The target is a pyridoxamine 5'-phosphate oxidase N-terminal domain-containing protein from Actinomycetes.

Target sequence: MAHSDEFLAFWGERHLCTLTTLRPDGTPHVVPVGVTYDPETATARVITHGASRKARNLRDGGVAVVCQVDGARWSTLEGVAAVRGDATAVADAERRYALRYREPRPNPERVVIEIQVTRFLGTLR

Starting minibinder sequence: DERLEEELSDFGDYLEELAQFDLVDEVSDLLNDIAEGIRALAAGEGSVRETVRRIRRLMRQLRKAALGSGSLTRAEYEALYAEAEYLLEAALA

This is the structural model for those sequences.
């Protein structure tokens, strides 16, 4: 997927995003999260606690949407997500997070929500 | 209460995310410490009363550190305080 330089820069800047997932009853859960995006694999990553609502909403896979907004600039990544708890996936996600944000505290219950992005919306693509 | 547990967990997660944008280490550490207490309440771990007392002490320390350093505006701190107290009172009920 080819992206503009402006899109890639925006996803490299430090912004807090929203993450939307669906509860078992189909109602949305929307909370602020940090996100990292890998354009080579079209993968967005969210690290969180394994017992969190967002992780449990995606336990068996499902749709997930992240969005970041800065004035007229905004970008939404829609996709299908899975939760990974294996040490390799979590450590990789933590390293990516630290590059965009700060080093997270150690958390043995951390998992990563990996979103395979299928649609891009916004003023930056 | 499943709703309260979700709200506590979501608030704890948010405090952890907020701590990643703080330029002052003391404020970031306090936010993470408060988040850990909030998550302990969500998980039903330990004494509710003791955990609430610890979180309230940390919130007082946060007010001093964050306002003193400019890491949070007064309005930002008051929003965090209001949500924390709402959830802590619900946990004690």
């Amino acid at each position: 997927m080819a992206h503009s330089d402006e899109f890639l820069a925006f996803w490299g800047e430090r912004h807090l995003c929203t993450l939307t997932t669906l509860r078992p009853d189909g109602t949305p859960h929307v909370v602020p999260v940090g996100v990292t995006y890998d354009p080579e694999t079209a993968t967005a990553r969210v690290i969180t606690h394994g017992a969190s609502r967002k992780a449990r909403n995606l336990r068996d896979g499902g749709v997930a949407v992240v969005c970041q907004v800065d004035g007229a600039r905004w970008s939404t990544l829609e996709g299908v997500a899975a939760v990974r708890g294996d040490a390799t996936a979590v450590a990789d996600a933590e390293r990516r997070y630290a590059l965009r944000y700060r080093e997270p505290r150690p958390n043995p219950e951390r998992v990563v929500i990996e979103i395979q992005v299928t649609r891009f919306l916004g003023t930056l693509r | 209460d499943e709703r309260l547990e979700e709200e506590l967990s979501d608030f704890g997660d948010y405090l952890e995310e907020l701590a990643q944008f703080d330029l002052v280490d003391e404020v970031s550490d306090l936010l993470n410490d408060i988040a850990e207490g909030i998550r302990a309440l969500a998980a039903g771990e330990g004494s509710v009363r003791e955990t609430v007392r610890r979180i309230r002490r940390l919130m007082r320390q946060l007010r001093k550190a964050a306002l003193g350093s400019g890491s949070l505006t007064r309005a930002e701190y008051e929003a965090l305080y209001a949500e924390a107290e709402y959830l802590l009172e619900a946990a004690l009920a």

All structures and outcomes described here are computed predictions, and none has been measured at the bench.

## Variant 1: D10I/S28E

The starting design is the first parent sequence, meaning the best design so far, and D10I/S28E greatly underperforms it in silico. In the binder's first helix, D10 hydrogen-bonds to target H29 and rests against target V31. Isoleucine touches both but cannot form the hydrogen bond. In the second helix, E28 replaces serine's hydrogen bond to target R102 with a salt bridge. Elsewhere, binder E6 and F21 lose target R23 and Y101, respectively. This variant alone cannot apportion the cost.

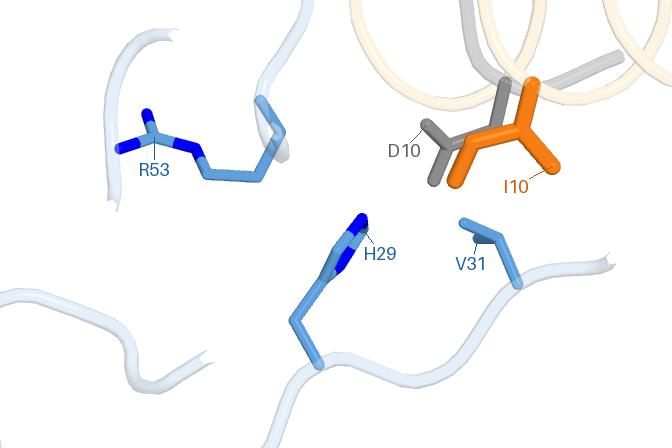
D10I beside target H29, V31 and R53, with the old side chain in gray, the new one in orange and target residues in blue. Only one of the repeated predictions is pictured each time, with dashes for its possible hydrogen bonds; the discussion ignores those that don't recur across predictions.

## Variant 2: D10Q

D10Q is predicted to destabilize the complex severely. Glutamine still lies against target V31, but the hydrogen bond to target H29 disappears, and binder E6 loses its salt bridge to target R23 and its packing against target R53. Polarity alone seems insufficient at position 10, where the charge or short reach of aspartate probably matters.

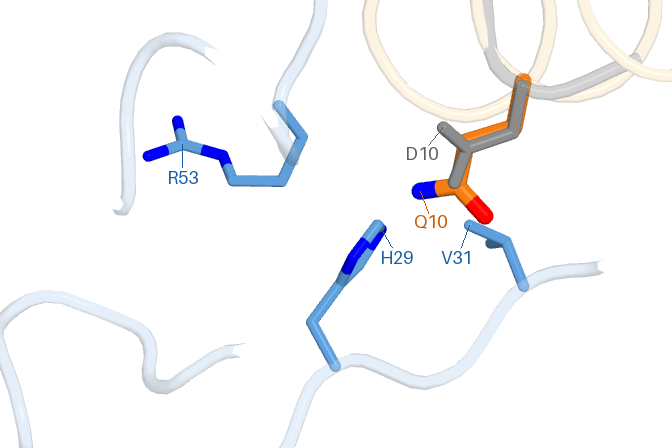
D10Q with target H29, V31 and R53.

## Variant 3: F21W

The F21W variant underperforms the parent sequence in silico. F21, in the loop between the binder's first two helices, nestles against target R14, H15, L16 and Y101. Tryptophan retains these partners except Y101, which suggests that its larger ring system fits the site less well.

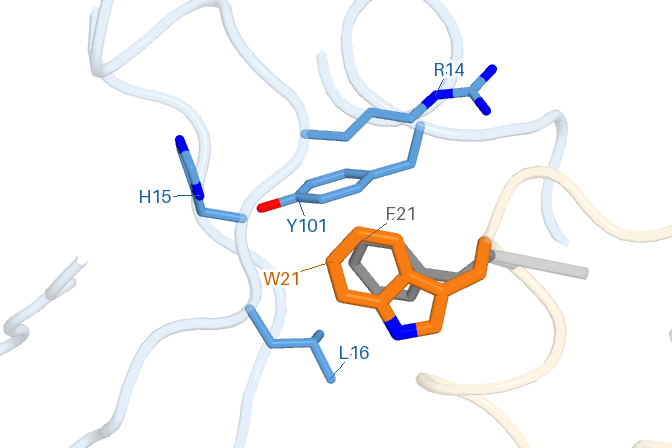
F21W among target R14, H15, L16 and Y101.

## Variant 4: D10F

With D10F, the prediction is a strongly destabilized complex. The binder can no longer be placed reliably on the target, so no new contacts can be described. Phenylalanine cannot reproduce aspartate's hydrogen bond to target H29, and its ring may be too bulky beside target V31.

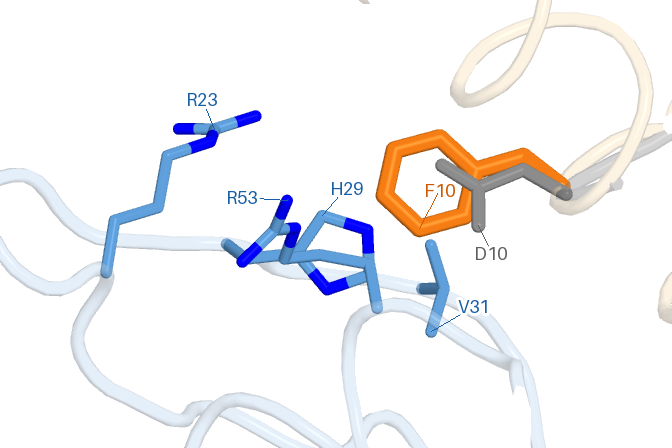
D10F superimposed on the pose of the parent sequence, near target R23, H29, V31 and R53.

## Variant 5: E17F/F21E

E17F/F21E underperforms by a wide margin in silico. E17, in the binder's first helix, lies against target L16 and V33 and hydrogen-bonds to target Y97 and the backbone of target G34. Phenylalanine touches the same residues without those bonds. Glutamate at position 21 gains a backbone hydrogen bond to target R102 but gives up the ring's packing. Although the swap preserves composition, it appears to put each chemistry where the other is needed, and either half could be responsible.

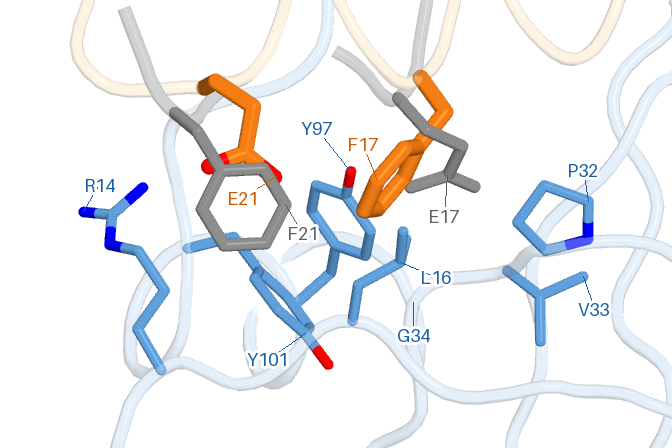
E17F/F21E with target R14, L16, V33, G34, Y97 and Y101.

## Variant 6: E16H

E16H leaves the predicted stability of the complex about the same. The glutamate, in the binder's first helix, hydrogen-bonds to target H49, whereas histidine only grazes target P104, R105 and R110. Meanwhile, binder E2 pairs with target R53 and binder D22 meets target R14. The lost bond may be unimportant or may be offset by these gains. The substitution is not kept.

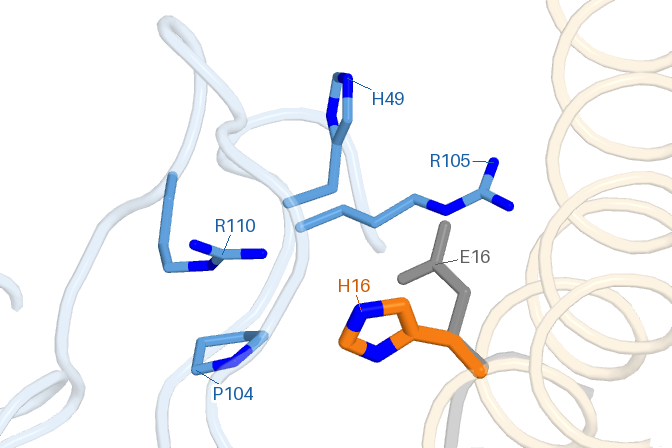
E16H with target H49, P104, R105 and R110.

## Variant 7: E16L

In silico, E16L performs on a par with the parent sequence. Leucine gives up the hydrogen bond to target H49 and finds no lasting partner. Since dissimilar replacements are tolerated, that bond probably contributes little. The binder retains E16.

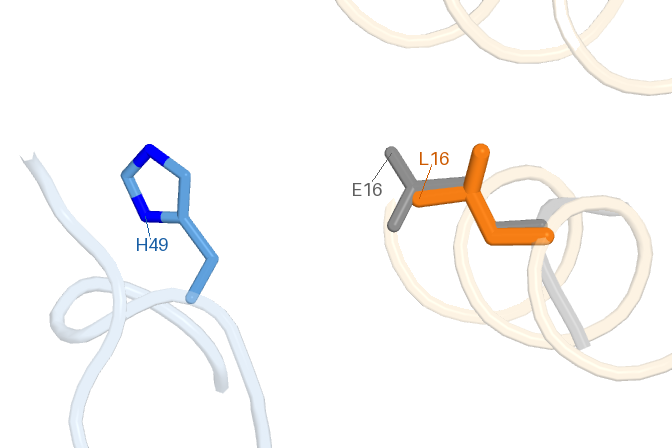
E16L next to target H49.

## Variant 8: D10R

D10R is predicted to destabilize the complex greatly, and no dependable binding geometry emerges. Arginine puts a long, positive side chain where a short acid meets target H29 and V31. Repulsion from the nearby target R23 and R53 is a plausible cause, as is crowding.

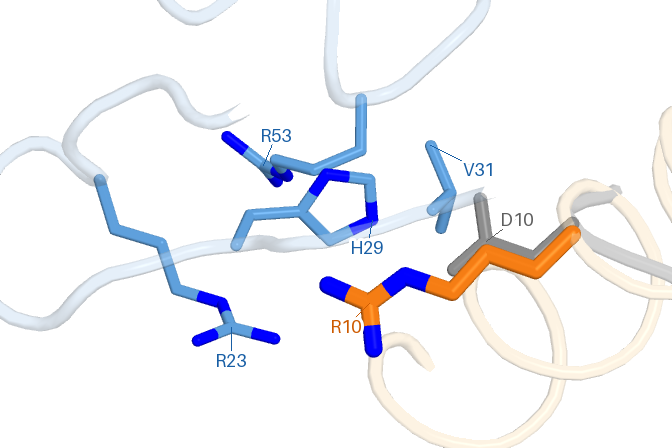
D10R overlaid on the pose of the parent sequence, with target R23, H29, V31 and R53.

## Variant 9: Q20I/F21V

The pair Q20I/F21V underperforms in silico. At the end of the binder's first helix, Q20 lies against target Y97 and R102; isoleucine keeps Y97 but trades R102 for Y101. Valine at position 21 still reaches target L16 and Y101 but loses R14 and H15. These branched side chains may be too short to cover the same surface, although their separate effects are unresolved.

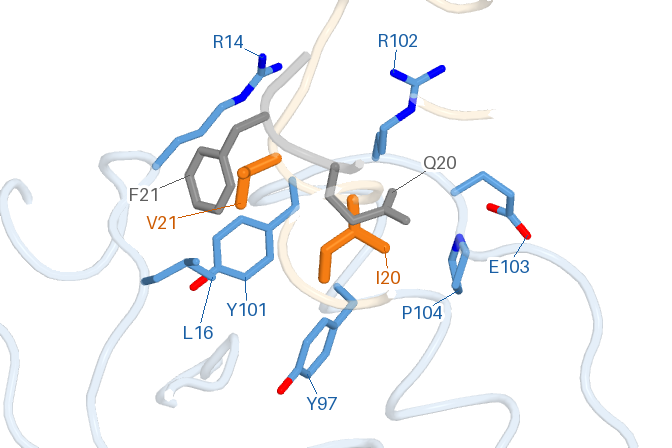
Q20I/F21V with target R14, L16, Y97, Y101 and R102.

## Variant 10: E6D/L23V

E6D/L23V outperforms the parent sequence in silico, and both substitutions are carried forward. In the first helix, the shorter acid stays against target R53 and exchanges a salt bridge with target R23 for one with R56. Binder E2 also pairs with target R53 and R56. In the loop, where L23 has no steady contact, V23 hydrogen-bonds through its backbone to target R102. The benefit could come from charge pairing, loop placement or both.

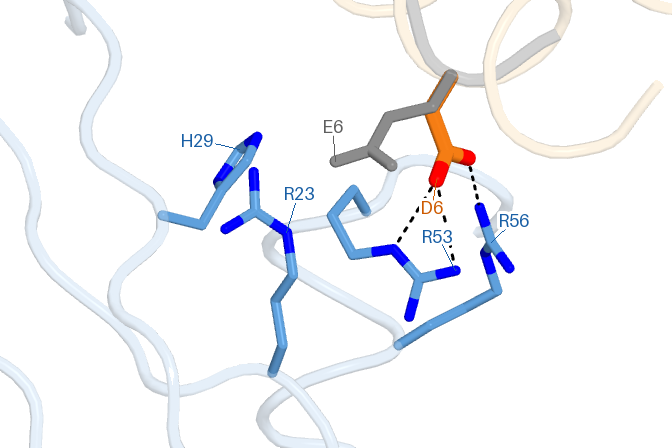
E6D with target R23, H29, R53 and R56.

## Variant 11: D13Y/D29Q

For D13Y/D29Q, a large destabilization is predicted. In the first helix, D13 forms a salt bridge with target K54, whereas tyrosine hydrogen-bonds to target H49 and leans on H49 and S52. In the second helix, Q29 still hydrogen-bonds to target R105, as the D29 backbone does. Binder D6 and R39 lose their packing against target R53 and H49, respectively. Removing acids that face a basic surface is a likely cause.

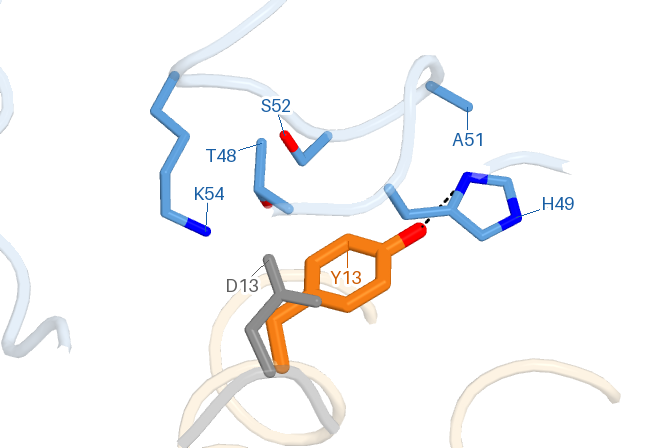
D13Y with target T48, H49, S52 and K54.

## Variant 12: D29N

D29N roughly matches the parent sequence in silico and is not adopted. Asparagine removes the charge but preserves the backbone hydrogen bond to target R105. The charge at position 29 thus appears dispensable, which casts suspicion on D13Y in the preceding variant without isolating it.

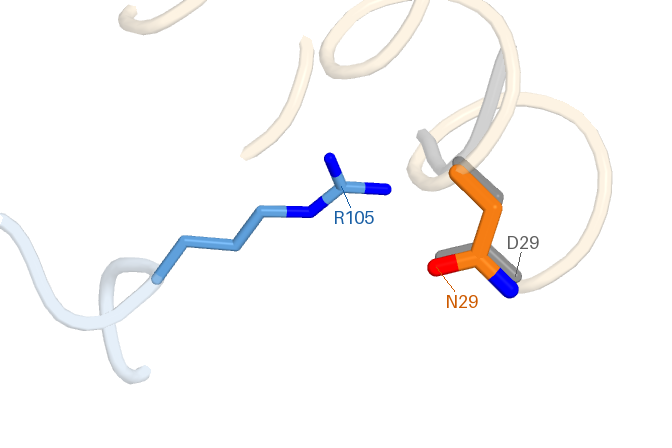
D29N beside target R105.

## Variant 13: D10T

The D10T variant underperforms heavily in silico. Threonine only brushes target H29 and V31, and its hydroxyl does not take over aspartate's hydrogen bond. The losses spread to binder E2's salt bridge with target R56, D6's packing against target R53 and S28's hydrogen bond to target R102. Even a small polar residue seems unable to stand in for the carboxylate.

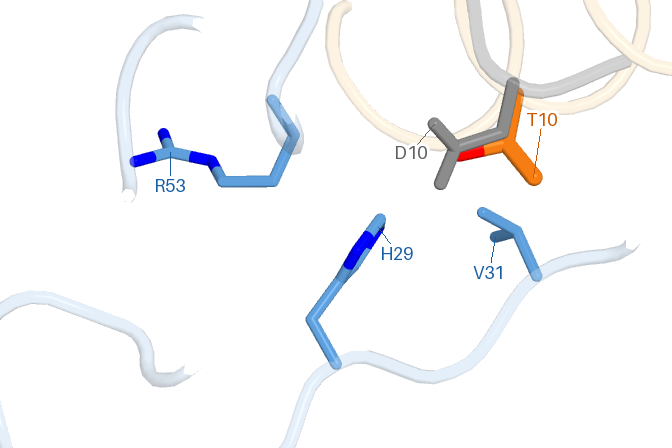
D10T near target H29, V31 and R53.

## Variant 14: D10H/S28D

D10H/S28D is predicted to destabilize the complex sharply. The binder's placement is too uncertain to show what replaces the contacts of D10 with target H29 and V31, or of S28 with target R102. Given the single substitutions at position 10, losing that aspartate is the likelier cause, although S28D is not tested alone.

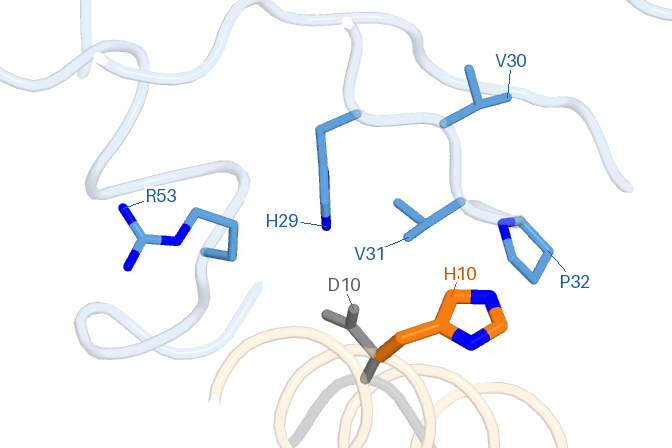
D10H with target H29, V31, P32 and R53.

## Variant 15: F21M

F21M is predicted to stabilize the complex and enters the parent sequence. Methionine preserves the ring's contacts with target R14, H15, L16 and Y101, while its backbone gains a hydrogen bond to target R102. Binder E17 also settles against target L16. A flexible hydrophobic chain may follow this surface more closely than a rigid ring, while offering reach that valine lacks.

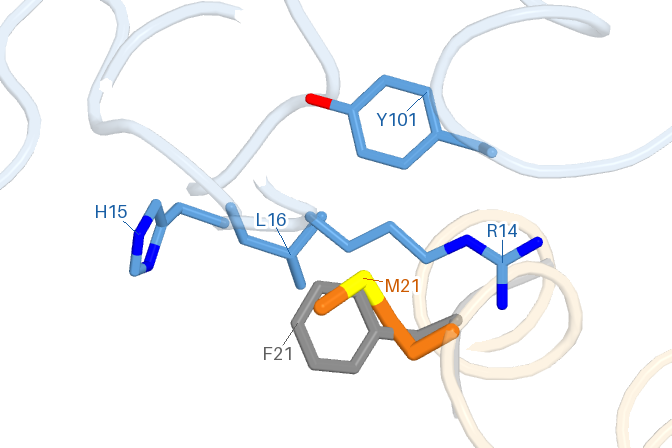
F21M among target R14, H15, L16 and Y101.

## Variant 16: Q20N

In silico, Q20N outperforms the parent sequence, and it is retained. Shorter by a methylene group, asparagine still lies against target Y97 and R102 and adds a hydrogen bond to Y97, probably because its amide is better positioned. A backbone hydrogen bond to target R102 also shifts from binder M21 to A19.

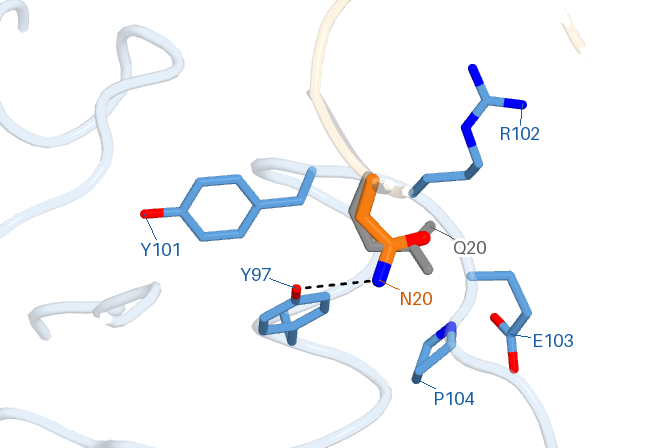
Q20N with target Y97, Y101 and R102.

## Variant 17: S28Y

S28Y makes little difference to predicted stability. Serine in the current parent sequence scarcely reaches target R102, whereas tyrosine rests on it and hydrogen-bonds to the target backbone at E103 and R105. However, binder A19 loses its bond to target R102, binder M21 leaves target H15, and binder D29 trades its backbone bond to target R105 for a salt bridge. Gains and losses may cancel, and S28 stays.

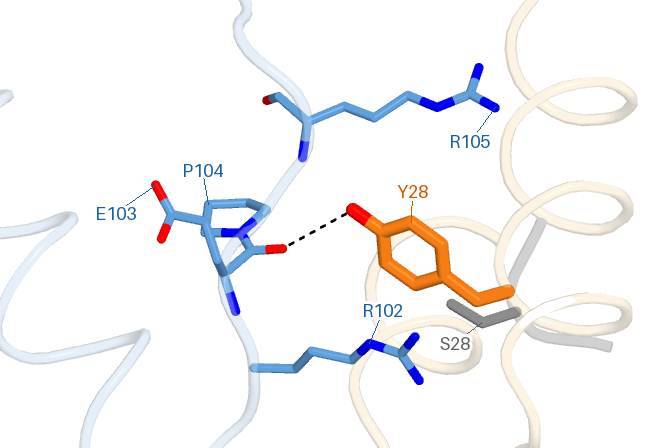
S28Y alongside target R102, E103, P104 and R105.

## Variant 18: Y14M/E16L

Y14M/E16L is essentially neutral in silico and is not carried forward. In the first helix, methionine takes over tyrosine's contact with target P32, suggesting that an aromatic ring is optional there. Leucine loses the hydrogen bond to target H49 and only skims target Y97. Elsewhere, binder D29 gains a salt bridge to target R105 and binder A19 loses its bond to target R102.

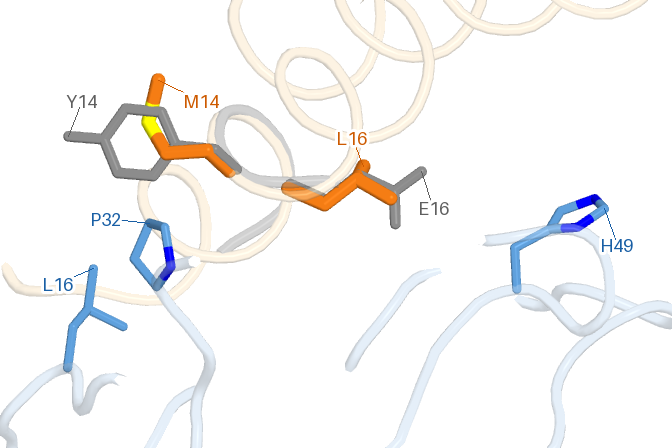
Y14M/E16L with target L16, P32 and H49.

## Variant 19: A19Y

A19Y greatly underperforms the parent sequence in silico. Near the end of the first helix, alanine hydrogen-bonds through its backbone to target R102. Tyrosine loses this bond and lies against target R105 instead. Binder D29 also loses its backbone bond to that arginine, and binder M21 parts from target H15. The bulky ring may disturb how the helix end and loop sit on the target, although similar losses are tolerated with S28Y, so contacts alone do not explain the size of the effect.

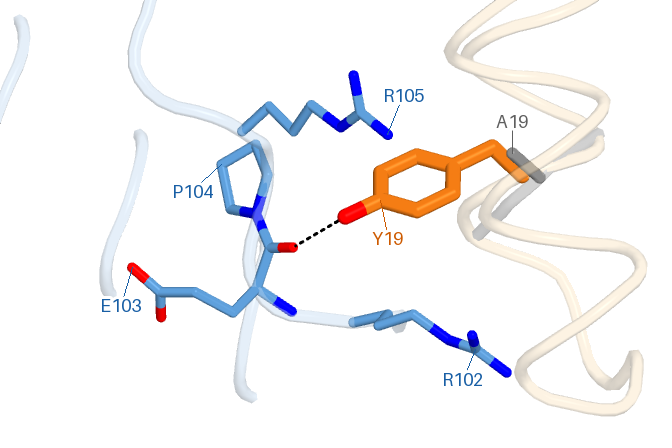
A19Y with target R102, E103, P104 and R105.

## The resulting design

The best design of the series carries E6D/Q20N/F21M/L23V. It far outperforms the starting design in silico, and its interface is predicted with confidence.

Final sequence: DERLEDELSDFGDYLEELANMDVVDEVSDLLNDIAEGIRALAAGEGSVRETVRRIRRLMRQLRKAALGSGSLTRAEYEALYAEAEYLLEAALA

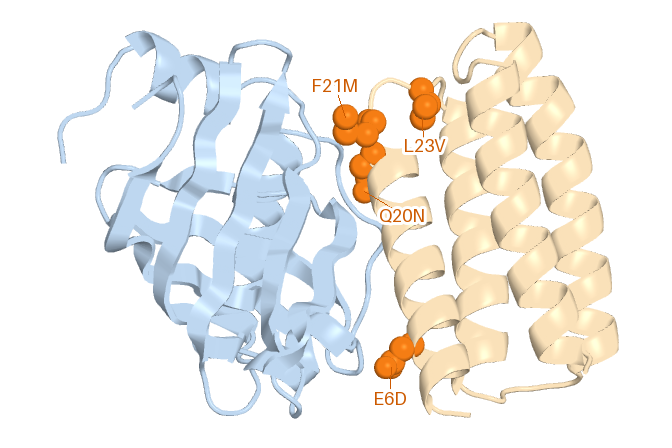
The whole final complex, with the target in pale blue, the binder in pale orange and side chains that differ from the start as orange spheres.

## What the target asks of a binder

The predictions favor an acidic face matched to the target's basic residues. Binder E2 and D6 pair with target R53 and R56, D13 with target K54, D22 with target R14, D25 with target R102, and D33 and E36 with target R105, though most of these pairs are not probed individually. The clearest preference is for aspartate at binder position 10, against target H29 and V31. Every replacement tried there, whether hydrophobic, polar or basic, comes with a large predicted loss. Keeping binder D13 and E17 is also favored, on the weaker evidence of paired substitutions.

Around the binder's loop, the predictions favor fit over bulk: a small residue at 19, asparagine at 20 to bond with target Y97, and flexible, hydrophobic methionine at 21 to span target R14, H15, L16 and Y101. Binder D6 and V23 are supported only as a pair. Positions 14, 16, 28 and 29 each accept some change without benefit. The predictions argue against replacing D10, placing tyrosine at 19 or tryptophan at 21, and exchanging the acidic and hydrophobic roles of positions 17 and 21.